# Nanobody mutants against Jonesia FliW

The target is flagellar assembly factor FliW from Jonesia.

Target sequence: MTIPHTLTFLAPLPGIGVMNEVTVEPLDDAGLLFAARDQSDRRLFLLDPAPYFQDYTPTLTGETLSELGTDTPDIYVIVTPGGEHSGPSANLLAPIAVNPVSHAALQVILADEWPVRAPLTAA

Starting nanobody (VHH), numbered sequentially like the target: EVQLVESGGGQVETGGSLRLSCQASGSIDDISSIAWFRQRPGKEREFVATIFIELYLPTYGSSVKGRFTISRDNAKSTVYLQMNSLKPEDTAVYYCYAKRRNTRSWGQGTQVTVSS

Co-folded model of the target and the binder:
């Protein structure tokens, strides 16, 4: 799975706000973790969840797939860095769905119950 | 420009432990990950472990998972590799590797020798 170098968010991200167009940079050679930055240098960490969460099966609505312009989006999740007393965590409830052709992106709040702060451990 | 200096190599008996250090200097604020690779005699350089610096998120190669632990200091300038339950097949030159945006930096390597 290869993330585009640029993503265009079609709507404000729930709880985060407007980011519009972001530049994406891989943080490792294996393409597991990425930094996405907007024009204000705000930064998100994005993760390919498949190696870390093998049971993660997000279901997107037909309306979301139509808005995104594909029925085969790539799925990434936002990672929150850990603090003094906690490790990093992934938001499995609200993934980032990406159209790999158009580079359109949406943050989607899933209908199914997934953890907002799933602990990340070594893969 | 990032300079990487490995230390902590040496000789140890099978079942023993060693702790390697990789000290980064220069333009270190932009380092996204630091990794350890090793080159065993007659083999290609192979992945050992990576830590994503800002997230404190480690990843391990299958041959070392459960025996080796990668960590870093609070200043994000030094990365450690704790190697436990060492085996003769862990004998190698261990290299530190740092990734910044489009730049990759390698250390000079430190020899680890595990005797029977």
């Amino acid at each position: 799975m290869t993330i585009p170098h640029t993503l265009t968010f079609l709507a404000p991200l729930p709880g985060i706000g407007v980011m519009n167009e972001v530049t994406v940079e891989p943080l490792d050679d294996a393409g597991l973790l990425f930094a996405a930055r907007d024009q204000s240098d705000r930064r998100l960490f994005l993760l390919d969840p498949a190696p870390y969460f093998q049971d993660y099966t997000p279901t997107l609505t037909g309306e979301t797939l139509s808005e995104l312009g594909t029925d085969t989006p790539d799925i990434y999740v936002i990672v929150t860095p850990g603090g003094e007393h906690s490790g990093p965590s992934a938001n499995l409830l609200a993934p980032i769905a990406v159209n790999p052709v158009s580079h359109a992106a949406l943050q989607v709040i899933l209908a199914d119950e997934w953890p907002v702060r799933a602990p990340l451990t070594a893969a | 420009e990032v300079q990487l200096v490995e230390s902590g190599g040496g000789q140890v008996e099978t079942g023993g432990s060693l702790r390697l250090s990789c000290q980064a200097s220069g333009s270190i604020d932009d380092i996204s990950s630091i990794a350890w690779f090793r080159q065993r005699p007659g083999k290609e350089r192979e992945f050992v472990a990576t830590i994503f610096i800002e997230l404190y998120l480690p990843t391990y190669g299958s041959s070392v998972k459960g025996r080796f632990t990668i960590s870093r200091d609070n200043a994000k300038s030094t990365v450690y590799l704790q190697m436990n339950s060492l085996k003769p097949e862990d004998t190698a030159v261990y290299y530190c590797y740092a990734k910044r945006r489009n730049t990759r930096s390698w250390g000079q390597g430190t020899q680890v020798t595990v005797s029977s």

All structures and binding effects described here are computed predictions, and none is a measurement.

## L57->M and Y97->F

For L57->M in CDR2 with Y97->F in CDR3, predicted binding is lower than for the starting nanobody, which serves as the reference. One mutation makes a hydrophobic side chain more flexible, and the other removes a hydroxyl. Neither design docks reliably, so contacts cannot explain the drop.

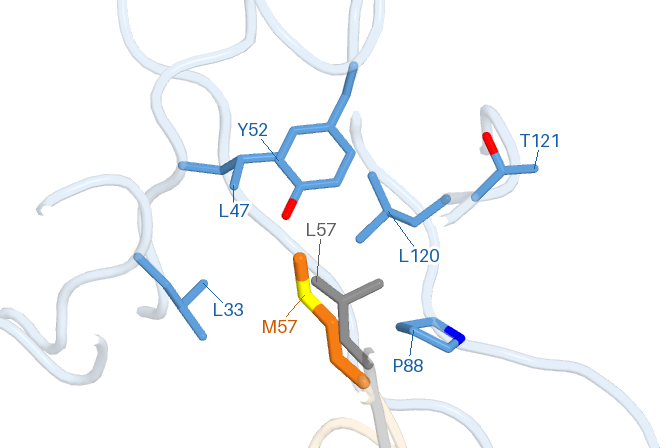
Binder L57->M near target L33, Y52, P88 and L120, with the old side chain gray, the new one orange and target residues blue. Throughout, dashed lines are the polar contacts of just the one model drawn; the text counts only contacts that most of the models share.

## S33->V, L55->G and P58->E

The mutant with S33->V in CDR1 and L55->G and P58->E in CDR2 shows poorer predicted binding. Losing both a leucine and a proline could loosen CDR2, but the pose is uncertain and the effects cannot be separated.

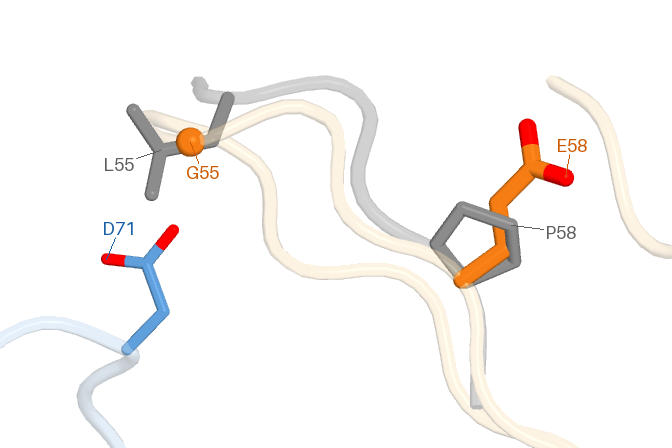
Binder L55->G and P58->E with target D71, the old binder overlaid on the new pose.

## S32->H and L57->F

Of the reference and the S32->H, L57->F mutant, neither is predicted to bind better. Rings in CDR1 and CDR2 appear tolerated together, though they yield no dependable pose. The reference stays.

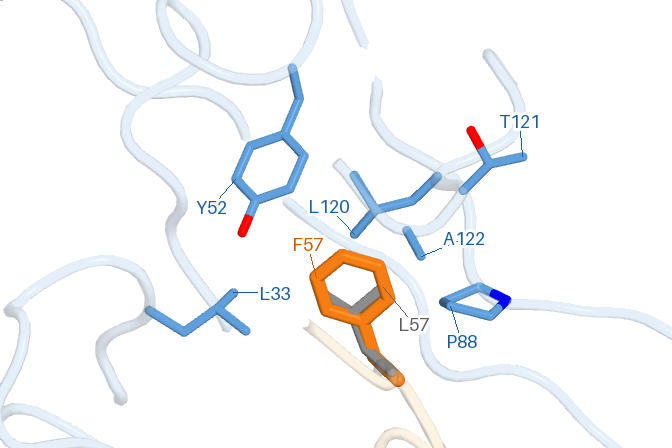
Binder L57->F near target L33, Y52, P88 and L120.

## S32->N

For the S32->N mutant, we would expect binding on par with the reference's. Whereas the serine has no reliable placement, the asparagine hydrogen-bonds to target E25 and rests against L27. These contacts bring no clear advantage, and the mutation is not kept.

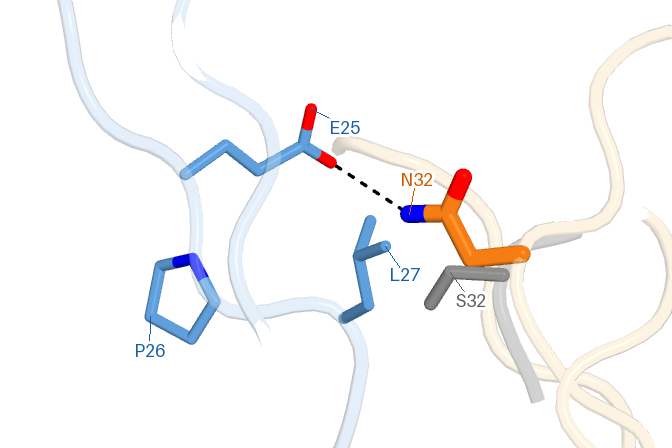
Binder S32->N near target E25, P26 and L27.

## R101->K

As a result of R101->K, predicted affinity holds roughly steady. The exchange preserves a positive charge in CDR3 and leaves the docking unresolved, so the reference stands.

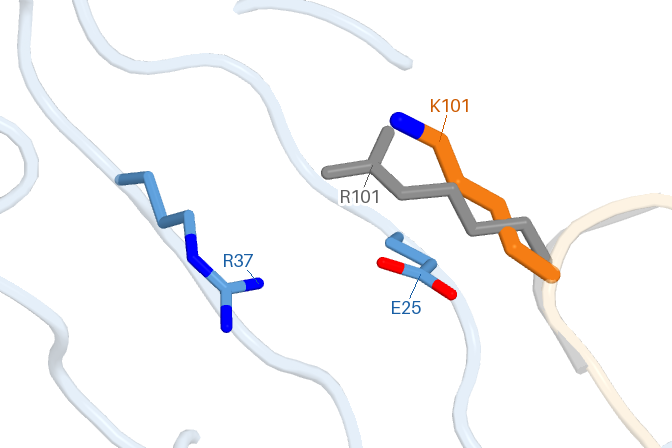
Binder R101->K near target E25 and R37.

## P58->F

The P58->F mutation leaves predicted affinity about as it is. Trading a rigid proline for an aromatic residue gives CDR2 no identifiable target partner, and the change is not adopted.

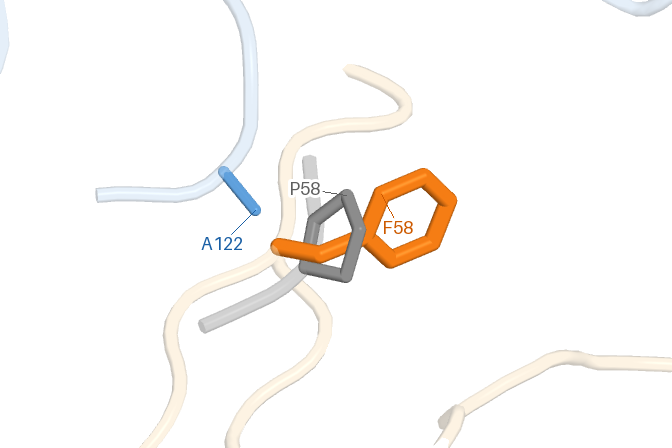
Binder P58->F near target A122.

## L57->N

For L57->N, modelled binding is lower. A polar amide replaces a hydrophobic group of similar size, which may cost nonpolar contact, although neither model is firm enough to show this.

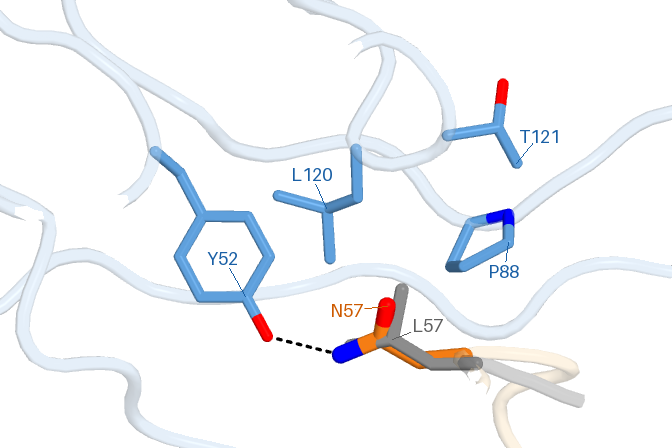
Binder L57->N near target Y52, P88 and L120.

## F52->A, P58->I and T59->F

The F52->A, P58->I, T59->F mutant shows poorer predicted binding. CDR2 loses one aromatic ring, gains another and gives up its proline. With no trustworthy pose, the loss cannot be traced to any one change.

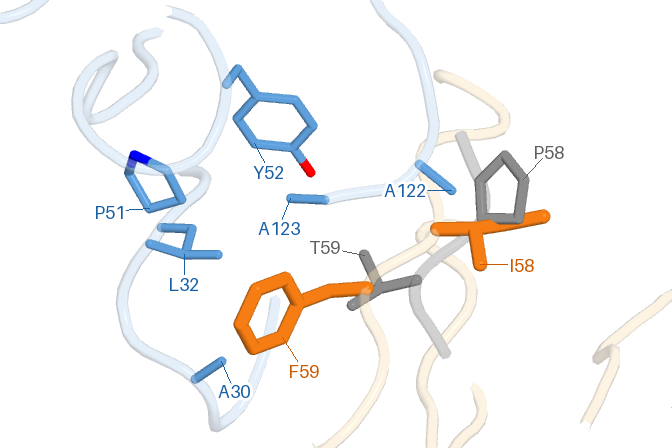
Binder T59->F and P58->I near target L32, P51, Y52 and A122.

## S33->E

Between the reference and the S33->E mutant, the better predicted binder is the reference. A longer, acidic side chain in CDR1 could be unwelcome near target D28 and D29, but the uncertain docking makes this conjecture.

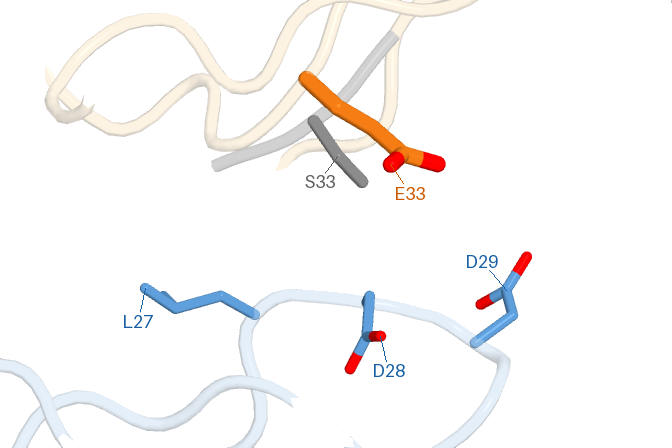
Binder S33->E near target L27, D28 and D29.

## F52->T

For the F52->T mutant, we would expect weaker binding than the reference's. Threonine offers much less hydrophobic surface than phenylalanine. That is a possible cause, though no reliable contacts are available to support it.

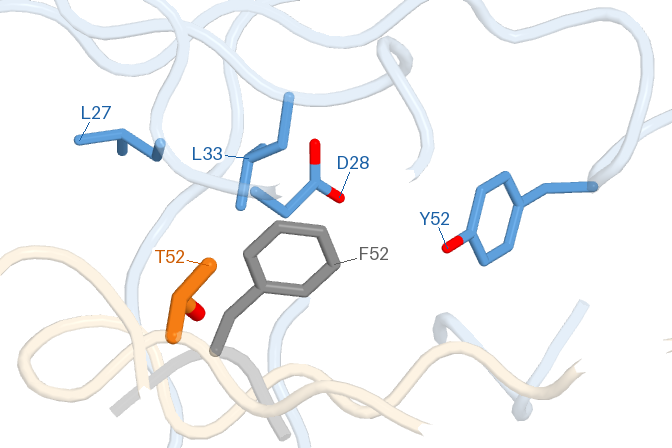
Binder F52->T near target L27, D28, L33 and Y52.

## S32->G and L57->D

As a result of S32->G and L57->D, predicted affinity decreases. The binding mode remains undefined. The drop resembles that with L57->N and may reflect a dislike of polar groups at binder position 57, but the CDR1 glycine could also contribute.

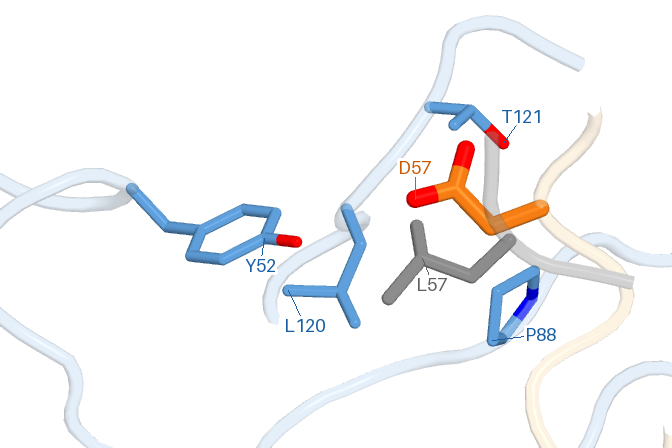
Binder L57->D near target Y52, P88 and L120.

## R104->T

The R104->T mutation leaves predicted affinity essentially unchanged. Removing this CDR3 charge does not settle the docking, and the starting nanobody remains the reference.

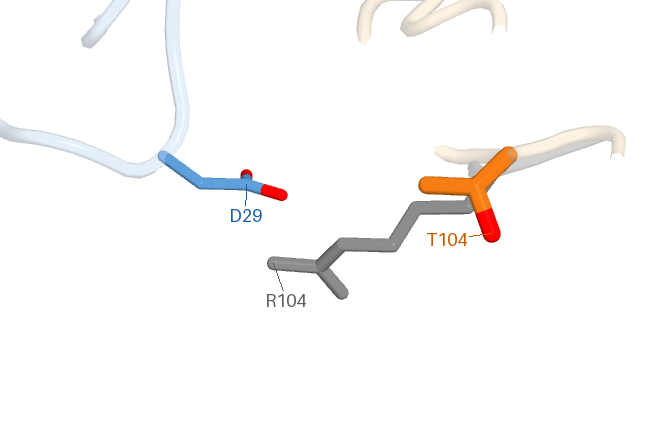
Binder R104->T near target D29.

## Y56->R

For Y56->R, predicted binding is much higher, and this mutant becomes the reference. The nanobody now has a well-defined pose, in which its F52 lies against target L27, D28 and L33, and its L55 against L33, F45, V79 and P81.

R56 itself makes no lasting contact with the target, so direct interactions do not explain the gain. Exchanging an aromatic residue for a charged one that is comfortable in solvent may favor this arrangement of CDR2 or disfavor competing ones.

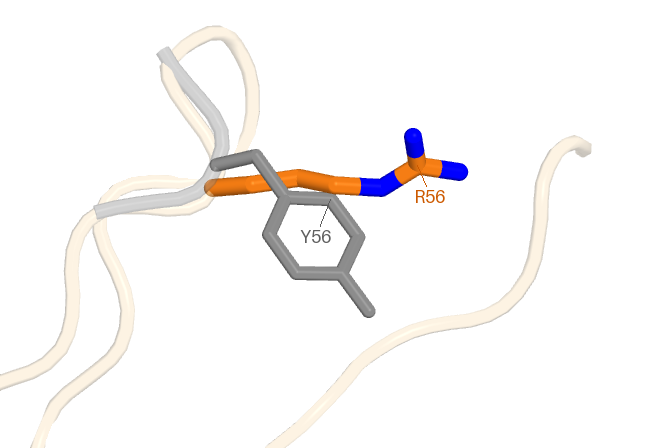
Binder Y56->R, with no target residue close enough to be drawn.

## F52->Y and L55->I

The F52->Y, L55->I mutant shows poorer predicted binding than the new reference. The tyrosine keeps the phenylalanine's partners and adds a hydrogen bond to target D28. The isoleucine keeps the leucine's partners and also reaches target P88, while binder L57 picks up T121.

The added contacts do not account for the loss. Burying a hydroxyl or accommodating a β-branched side chain may carry a cost.

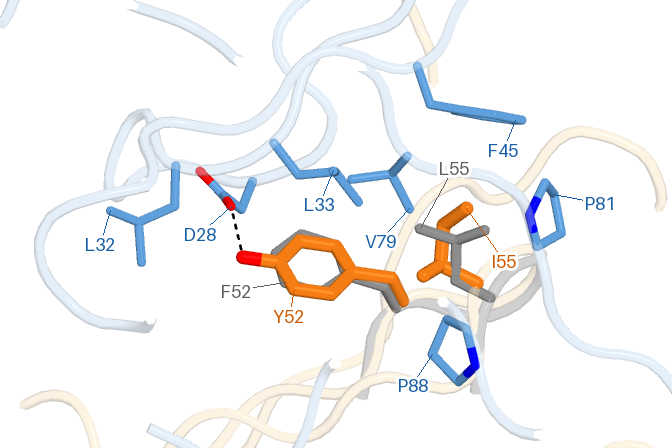
Binder L55->I and F52->Y near target D28, L33, F45, V79 and P81.

## F52->I

Of the reference and the F52->I mutant, the reference is predicted to be the far better binder. The ring's packing against target L27, D28 and L33 gives way to a complex with no reliable pose. In this background, a smaller, branched side chain apparently cannot stand in for the flat ring.

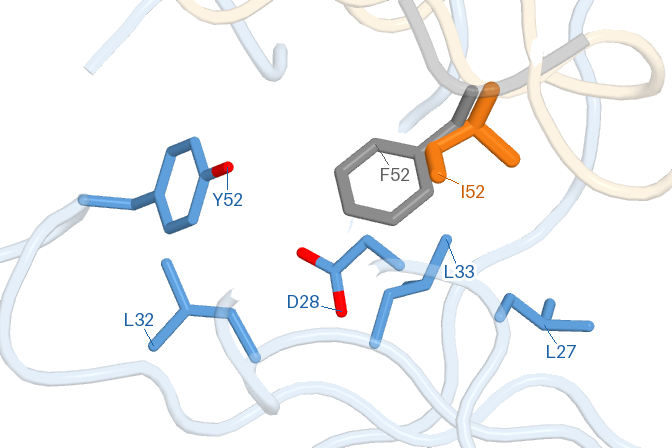
Binder F52->I near target L27, D28 and L33.

## F52->R

For the F52->R mutant, we would expect weaker binding than the reference's. Arginine still touches target D28 and L33, forms a salt bridge with D28 and hydrogen-bonds to target Y52, but it loses L27. The polar gains seem not to repay the lost hydrophobic fit. As with tyrosine, a bond to D28 comes with no predicted benefit.

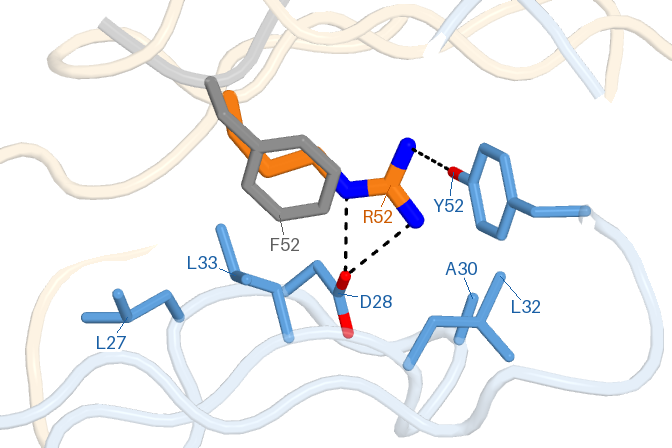
Binder F52->R near target L27, D28, L33 and Y52.

## S32->D and R101->G

As a result of S32->D and R101->G, predicted affinity increases greatly, and both mutations enter the reference. Aspartate keeps the serine's contact with target L27 but loses its hydrogen bond to that residue's backbone. Glycine gives up the arginine's packing against target E25, and binder K99 leaves L27.

The new contacts arise in CDR2: binder F52 and T59 meet target L32, and binder P58 forms a main-chain hydrogen bond with target A123. The pair may let the nanobody seat better, or its lower positive charge may suit target R37 and R43. Neither mutation is tested alone, so the credit cannot be divided.

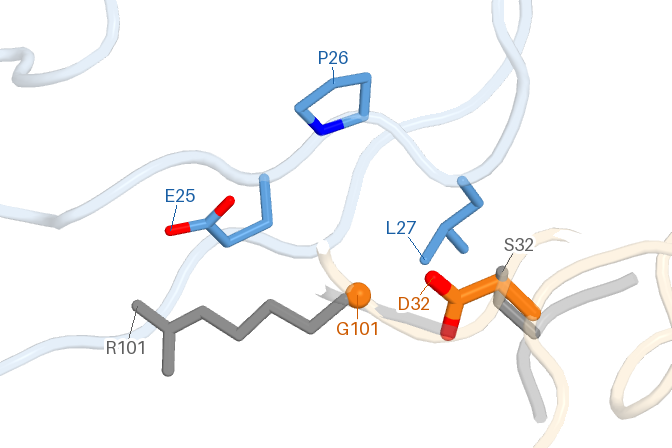
Binder S32->D and R101->G near target E25, P26 and L27.

## F52->I, K99->Q and T103->V

Together, F52->I, K99->Q and T103->V improve predicted affinity, and all three are carried forward. The pose shifts. Isoleucine retains target L27 and L33, releases D28 and L32, and reaches F45, giving it wholly hydrophobic partners. In CDR3, glutamine preserves the lysine's hydrogen bond to the target P26 backbone but no longer touches D28. Position 103 has no persistent target contact before or after.

Binder D32 now forms salt bridges with target R37 and R43, and framework F47 meets target D29. In exchange, binder S33 loses its hydrogen bond to the L27 backbone, L55 leaves target L33, and L57 leaves target Y52.

F52->I alone is predicted to be very damaging in the earlier background, so its effect appears to depend on the accompanying residues. The shifted pose may suit isoleucine while bringing D32 to the arginines.

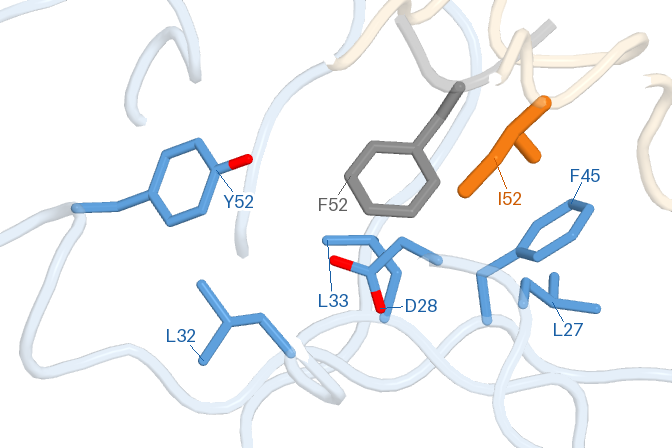
Binder F52->I near target L27, L33 and F45.

## L55->M, L57->H and N102->S

For L55->M, L57->H and N102->S together, predicted binding is much lower, and the reference is retained. Methionine keeps target F45, V79, P81 and P88 but loses T80. Histidine keeps L33 and L120 and trades P88 for packing and a hydrogen bond with target Y52. In CDR3, serine only grazes target E25, against which the asparagine packs.

New hydrogen bonds from the binder D30 backbone to target R37 and R43 do not compensate. A poorer fit on the hydrophobic surface is a plausible cause and agrees with the L57->N result, though the individual effects are unresolved.

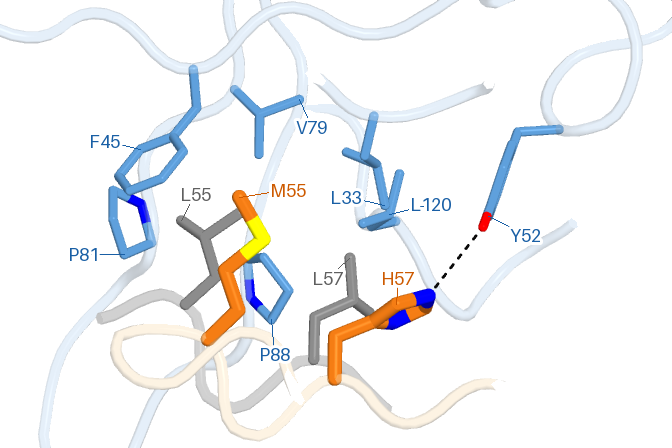
Binder L55->M and L57->H near target L33, F45, Y52, P88 and L120.

## The resulting design

The best design carries S32->D, F52->I, Y56->R, K99->Q, R101->G and T103->V. It has a well-defined modelled interface and is predicted to bind far better than the starting nanobody.

Final sequence: EVQLVESGGGQVETGGSLRLSCQASGSIDDIDSIAWFRQRPGKEREFVATIIIELRLPTYGSSVKGRFTISRDNAKSTVYLQMNSLKPEDTAVYYCYAQRGNVRSWGQGTQVTVSS

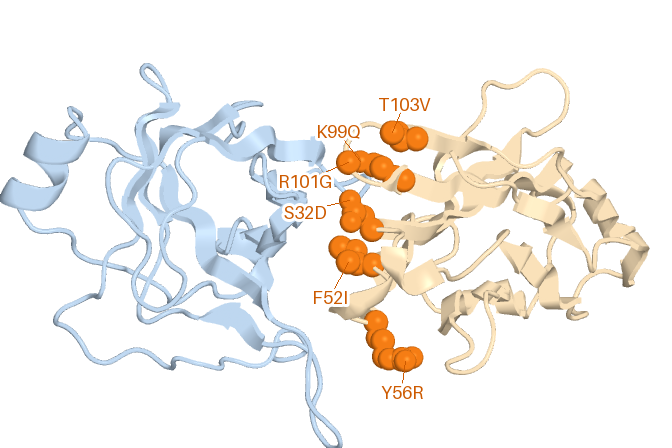
The whole final complex, with the target pale blue, the binder pale orange and side chains that differ from the start shown as orange spheres.

## What the predictions favor against FliW

The predictions favor a hydrophobic CDR2 face. Binder I52 covers target L27, L33 and F45; L55 covers F45, V79, T80, P81 and P88; and L57 covers L33, P88 and L120. Leucine is the best-supported choice at 55 and 57. Position 52 takes phenylalanine in the earlier pose and isoleucine only alongside the later CDR1 and CDR3 mutations. Arginine is favored over tyrosine at 56, despite making no steady contact.

Around this face, the model pairs complementary charges: binder D32 with target R37 and R43, E54 with R43, R100 with D41, and R104 with E25. R100 also lies close to the like-charged target R37. Binder Q99 hydrogen-bonds to the target P26 backbone, N102 rests on E25, and F47 on D29. Several of these residues are never varied in this pose, so their importance is inferred from contacts. Glycine at 101 is supported only together with D32.

The predictions disfavor small or polar replacements at binder position 52, polar ones at 57 and, in the starting background, glutamate at 33. Mutants that add hydrogen bonds or a salt bridge from 52 or 57 to target D28 or Y52 all have weaker predicted binding, which suggests keeping these positions nonpolar and placing charges around them.